The target is dipeptidyl peptidase 9.

Target sequence: MSLKPLPQTGILSRHQKNITWHLPGTVEIEDQVEVLELLSGQCDYLDLTRLAVTGWSYGGYLSLMALAHRPNLFRLAIAGAPVVSWGLYDTGYTERYMDLPSANPEGYRAGSVLSYVNNLPDEENRLLIVQGMIDENVHFSHTNQLIQALIKAGKPYQLQIYPQERHCLRQLDSNEHYETKLISFLLNNL

Starting minibinder: PRRSRRFFALNSYDPHGGSTTIIAELKPDYDDDDDDGDDEDDERRYLRRLLRAAKRAAEAAAARRR

Structure prediction before any mutation:
Amino acid sequence: MSLKPLPQTGILSRHQKNITWHLPGTVEIEDQVEVLELLSGQCDYLDLTRLAVTGWSYGGYLSLMALAHRPNLFRLAIAGAPVVSWGLYDTGYTERYMDLPSANPEGYRAGSVLSYVNNLPDEENRLLIVQGMIDENVHFSHTNQLIQALIKAGKPYQLQIYPQERHCLRQLDSNEHYETKLISFLLNNL
Amino acid sequence: PRRSRRFFALNSYDPHGGSTTIIAELKPDYDDDDDDGDDEDDERRYLRRLLRAAKRAAEAAAARRR
Repeated sequence: MSLKPLPQTGILSRHQKNITWHLPGTVEIEDQVEVLELLSGQCDYLDLTRLAVTGWSYGGYLSLMALAHRPNLFRLAIAGAPVVSWGLYDTGYTERYMDLPSANPEGYRAGSVLSYVNNLPDEENRLLIVQGMIDENVHFSHTNQLIQALIKAGKPYQLQIYPQERHCLRQLDSNEHYETKLISFLLNNL
Repeated sequence: PRRSRRFFALNSYDPHGGSTTIIAELKPDYDDDDDDGDDEDDERRYLRRLLRAAKRAAEAAAARRR
């Protein structure tokens, strides 16, 4: 089995048009879903019962939100270095897009993955979390809080840590290991 | 024996350094007349058609959001 060649295309998400929006995390995924639905109406090549979502950093956040909000649409999520709570993230970045927490408390709550952990699947092998241990951007505390909440809610997950990696996987060994883990997770569970 | 499993990726670009990718498995080819569809050139044509359809769908979705 191989992911090569992998046909792909890109879209601009709505969040680029809404730089001052107060509620991230759902419109972006629904935009992608709309594209997939339009594509499936134009051809019958896609098996929409076998969808996975993955991403790093903000894309890791969106992958978690996608699984939490659409657990019957996405079979798998693979979340790399995910932002889990906007209150934990760099205030300069977060305030630029979401305003101060005191001015937008509902946006911070409704935009955080922690608010939706109970919606994540009960079945094994549907969630893989990937995190560099010394990440200086999305600190390990995000993954730590997510895992605490998953355990409290009785939700299964897999975790892949890279002890010597920061926000980006820089070492060749780490990258090869990650690609192998990603492909294996997809082939075994999708 | 069947061909390897094939996947399609739809990327959404985050201007702040990340992307979100939805991966969908492609259906097997069920057309009975397509035994010669195992030809490498036919596979390339199939992939090009899929990519064009995906680009049209992405453009249509963008237009509807405006």

All structures and effects on binding described here are computed, not measured.

Q: What does R5Y + F8D + L47I do to the starting design?

A: It brings a predicted loss, and the variant cannot be placed reliably on the target. Beforehand, binder loop residue R5 hydrogen-bonds to the backbone of target L187 and L190, and binder helix residue L47 touches target P7. F8, on the binder's first strand, rests against target P7, T9, L39 and L46. Putting a charge in that largely hydrophobic patch is a plausible cause, but none of the swaps is isolated. The starting design remains the baseline.

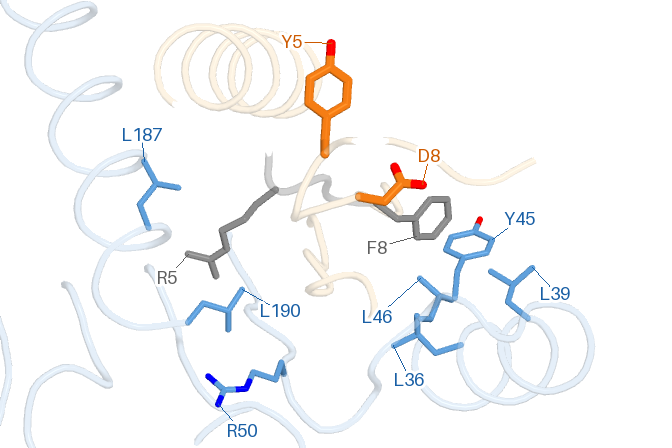
Binder swaps F8D and R5Y, with old side chains in gray, new ones in orange, and target residues including L39, L46, L187 and L190 in blue. In every panel, a dashed line is a polar contact in that particular model; the text counts only contacts that most of the models share.

Q: How does E25A, on the binder's second strand, fare?

A: The modelled interface improves. Alanine keeps the glutamate's backbone hydrogen bonds to target D47 and R50, as well as its packing against R50. Removing a negative charge near D47 may help. The binder also shifts, so that its R5 no longer sits by the like-charged target R50 and its A9 loses backbone bonds to target P7 and T9. E25A joins the baseline.

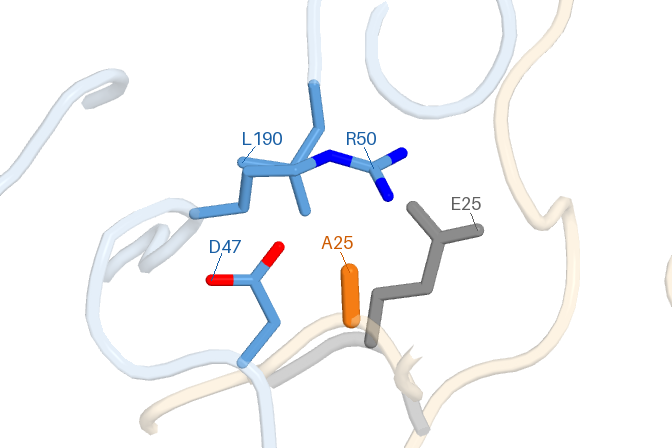
Binder swap E25A beside target D47, R50 and L190.

Q: What comes of Y13V on the first strand?

A: The swap is predicted to be tolerated, without a gain. In this pose neither tyrosine nor valine holds a consistent contact with the target, which may be why losing the ring matters so little. The baseline keeps Y13.

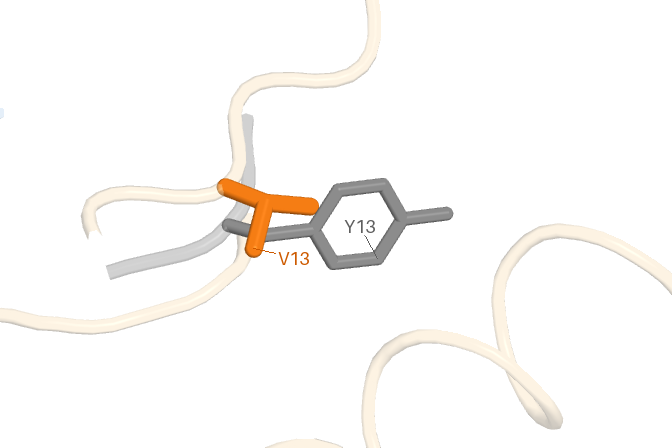
Binder swap Y13V, with no target residue near enough to draw.

Q: And K55Y, on the binder's helix?

A: The modelled interface scarcely changes in quality. Tyrosine lies against target W56, L169 and Y178, as lysine does, and adds a hydrogen bond to the L169 backbone. Its ring seems to stand in for lysine's hydrocarbon stem, while the extra bond brings no evident benefit. The baseline is unchanged.

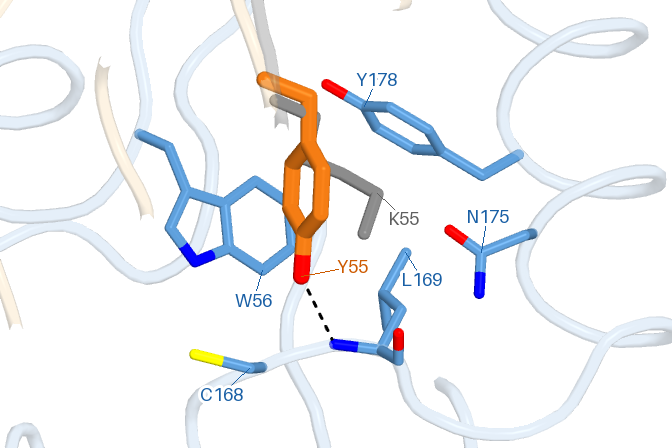
Binder swap K55Y among target W56, C168, L169, N175 and Y178.

Q: What is the effect of R65H, at the end of the helix?

A: There is no clear predicted gain or loss. Histidine retains arginine's packing against target Y93 but gives up its hydrogen bond to target S57, suggesting that this bond is dispensable. The swap is not carried forward.

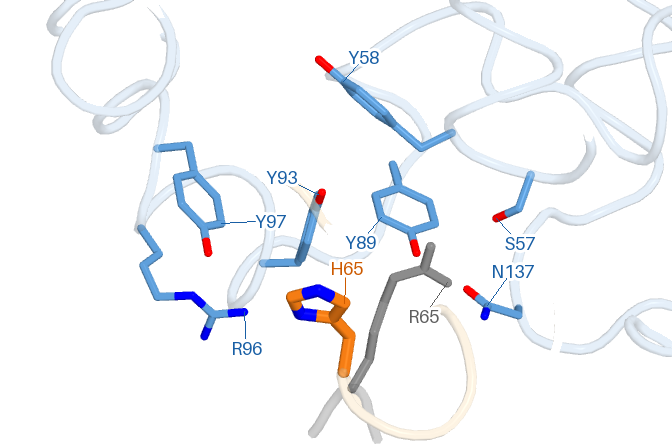
Binder swap R65H with target residues including S57, Y58, Y93 and Y97.

Q: What happens with the helix combination E40N + K55E + R65H?

A: The modelled interface deteriorates, so the baseline stays. Binder position 40 loses a glancing contact with target L187, and H65 sits against target D90 and Y93. Binder E55 touches and hydrogen-bonds to target L169 but leaves W56 and Y178. A short, acidic side chain may suit those aromatic rings poorly. R65H alone is tolerated, which directs suspicion toward K55E, although E40N or the combination could be responsible.

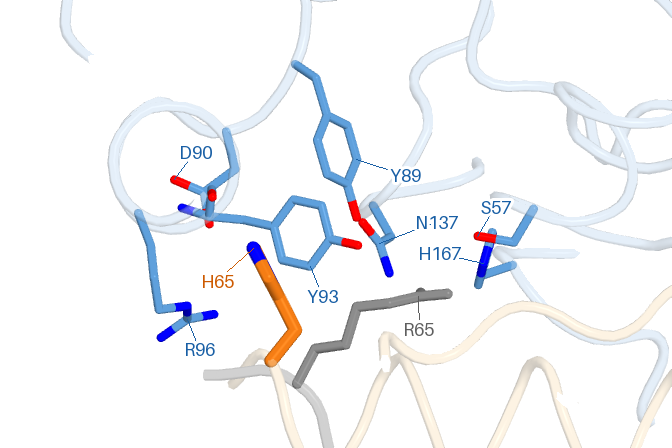
Binder swap R65H with target residues including S57, D90 and Y93.

Q: How does H16W, in the loop between the binder's strands, turn out?

A: It is predicted to be roughly neutral. Histidine touches target Y97, with a backbone hydrogen bond to Y93, whereas tryptophan settles against target Y58 and M98. This looks like an even exchange of contacts, and the baseline keeps H16.

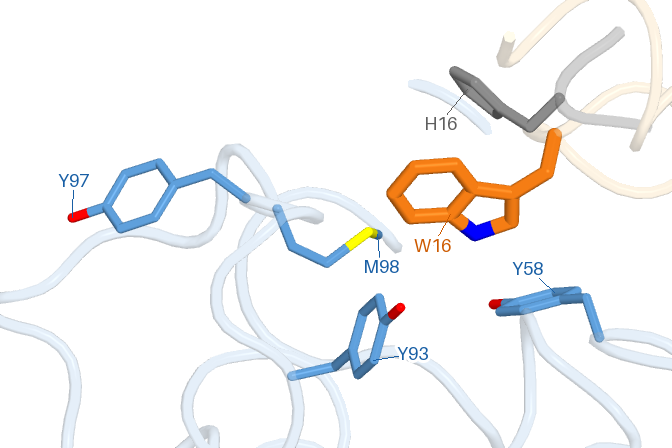
Binder swap H16W near target Y58, Y93, Y97 and M98.

Q: What does the trial of S19K + R44K + R66Q show?

A: The modelled interface holds about level. Binder position 19, on the second strand, only grazes target G55, W56 and G59 with either side chain, and terminal position 66 has no lasting contact. In the helix, K44 loses arginine's packing against target I183 and L187. The binder repositions and picks up other contacts, including its F7 with target L186, which may compensate. None of these swaps is kept.

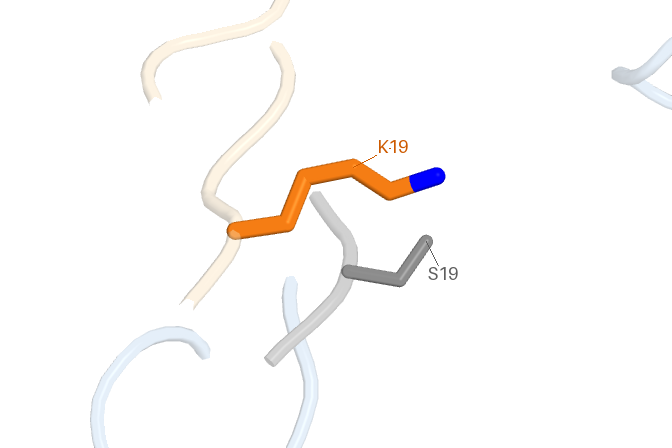
Binder swap S19K, with no target residue within drawing range.

Q: What about R5K + H16R + K55R?

A: Together they are predicted to be tolerated, with no advantage. Binder R16 preserves histidine's contacts while adding a salt bridge to target E28 and packing against Y58. Binder R55 keeps lysine's neighbours and hydrogen-bonds to target N175, but K5 only brushes target L187, where arginine packs. These effects may cancel, or each may be small. The baseline stands.

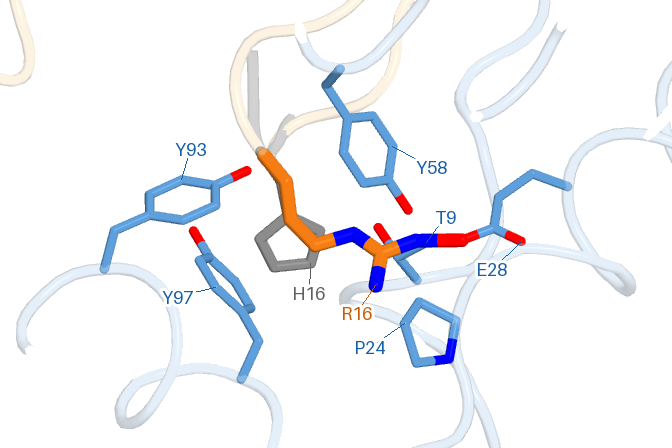
Binder swap H16R with target residues including E28, Y58, Y93 and Y97.

Q: How does the design respond to I22V on the second strand?

A: Predicted binding is about the same. Isoleucine contacts target Q32 and F74, and valine contacts those along with L36 and V53. Both are branched, hydrophobic and well suited to strands, and this mostly nonpolar site appears to accept either. The baseline retains I22.

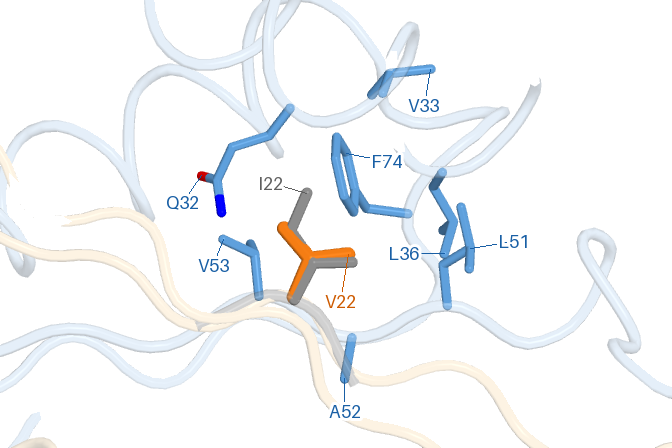
Binder swap I22V with target residues including Q32, L36, V53 and F74.

Q: What follows from G18D + A57E + R65L?

A: The result is a predicted gain. On the binder's second strand, G18 only skims target Y58 and G59, whereas D18 hydrogen-bonds to target S57. On the helix, E57 reaches target Q8 where alanine has no stable partner. Binder L65 gives up arginine's contacts with target S57 and Y93 and lightly touches S13 and R14. Longer polar side chains at 18 and 57 may help, but the whole pose moves and no single swap can be credited. All three enter the baseline.

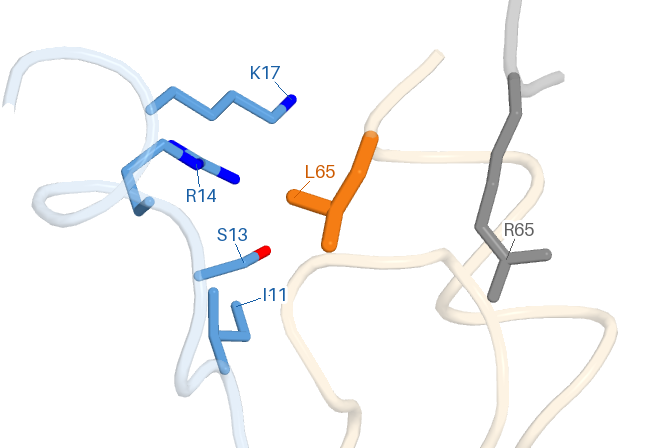
Binder swap R65L near target I11, S13, R14 and K17, with the old binder overlaid on the new pose.

Q: What does N11A do on the first strand?

A: It leaves predicted binding essentially unchanged. Asparagine makes only faint contact around target P7 to G10 and Q32, while alanine forms backbone hydrogen bonds with target G10 and L12. Binder A9 also pairs with target G10, and binder D14 leaves target Y58. The contacts do not explain why this added pairing yields nothing. N11 stays in the baseline.

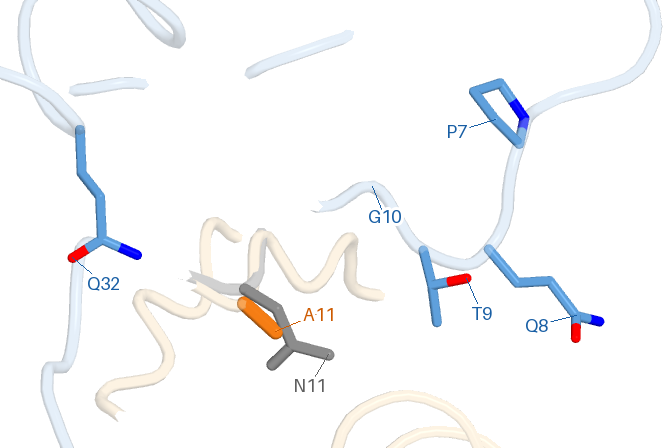
Binder swap N11A alongside target P7, Q8, T9, G10 and Q32.

Q: How does the charge reversal E57K play out in the helix?

A: It is predicted to be damaging. Glutamate rests against target Q8, but lysine finds no consistent partner, and the binder shifts, its H16 losing packing against target Y93. Glutamate may help seat this part of the helix, although the trial compares it only with lysine and not with the original alanine. The baseline keeps E57.

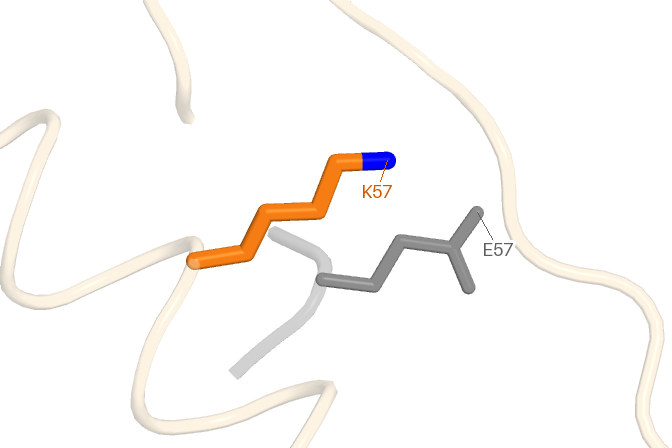
Binder swap E57K, with the old binder overlaid on the new pose and no target residue close enough to show.

Q: And R3D, in the binder's N-terminal loop?

A: This swap gives a predicted loss. Arginine packs against target R50 despite their shared positive charge. Aspartate might seem the natural partner, yet it makes no lasting contact, and binder S4 loses its backbone hydrogen bond to R50. Holding the loop in place apparently outweighs the repulsion, even though the variant adds backbone bonds at binder A9. R3 is retained.

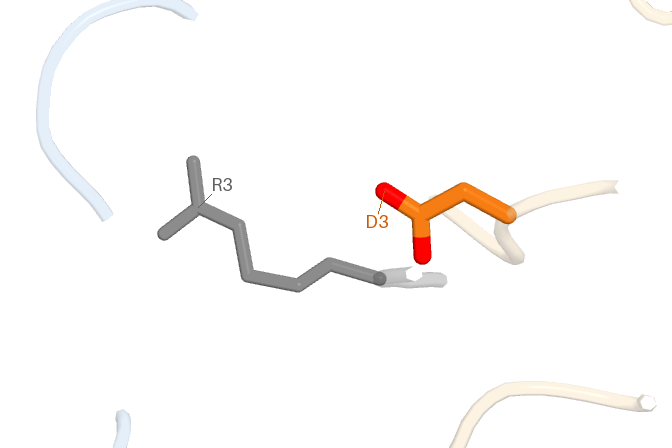
Binder swap R3D, with no target residue near enough to appear.

Q: What does Y13V do on the present baseline?

A: Here it is predicted to be advantageous. Tyrosine only grazes target G10 to S13, whereas valine packs against target I11 and forms backbone hydrogen bonds with L12 and R14. Binder F8 also gains contact with target P7, Q8 and T9, although binder D14 and H16 lose some packing. Valine's preference for strands probably supports the pairing. Its neutral showing earlier suggests that the benefit depends on the intervening swaps and the pose they bring. Y13V is kept.

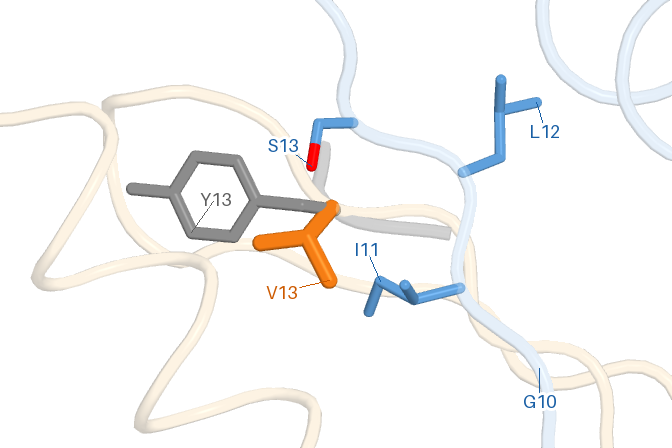
Binder swap Y13V beside target G10, I11, L12 and S13.

Q: Which design is best overall?

A: The one carrying Y13V + G18D + E25A + A57E + R65L shows a large predicted gain over the start, and its interface is modelled with confidence.

Final sequence: PRRSRRFFALNSVDPHGDSTTIIAALKPDYDDDDDDGDDEDDERRYLRRLLRAAKREAEAAAARLR

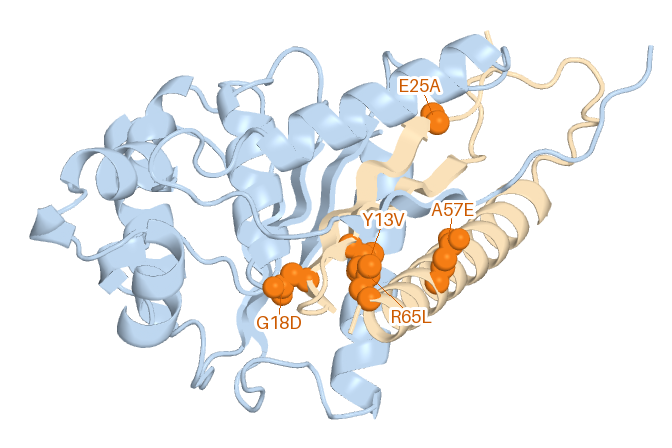
The final complex, with the target in pale blue, the binder in pale orange, and side chains that differ from the start as orange spheres.

Q: What does this target want from a binder?

A: The predictions favor strands that pair with the target's backbone. Binder A9, N11 and V13 run along target Q8 to R14, while binder T21, I23 and A25 pair with target T54, A52, R50 and D47. Isolated swaps support small, uncharged alanine at 25 and, in the later pose, branched valine at 13.

Hydrophobic side chains pack around this pairing, though most are not tested individually. Binder F8 and L10 cover the patch around target L36, and isoleucine or valine at 22 meets target F74. Binder F7, L47 and L51 cover the stretch from target L182 to L190.

Among the binder's polar positions, the predictions favor arginine over aspartate at 3 and glutamate over lysine at 57, which ends up hydrogen-bonded to target T9. Binder D14 and D18 form salt bridges with target K17, as binder R48 and R52 do with target E179.

The models argue against R3D and E57K and, less certainly, against acidic residues at binder positions 8 and 55, which appear only in combinations. Added contacts alone do not ensure a predicted gain, and a neutral swap can be worth another trial once the pose has moved.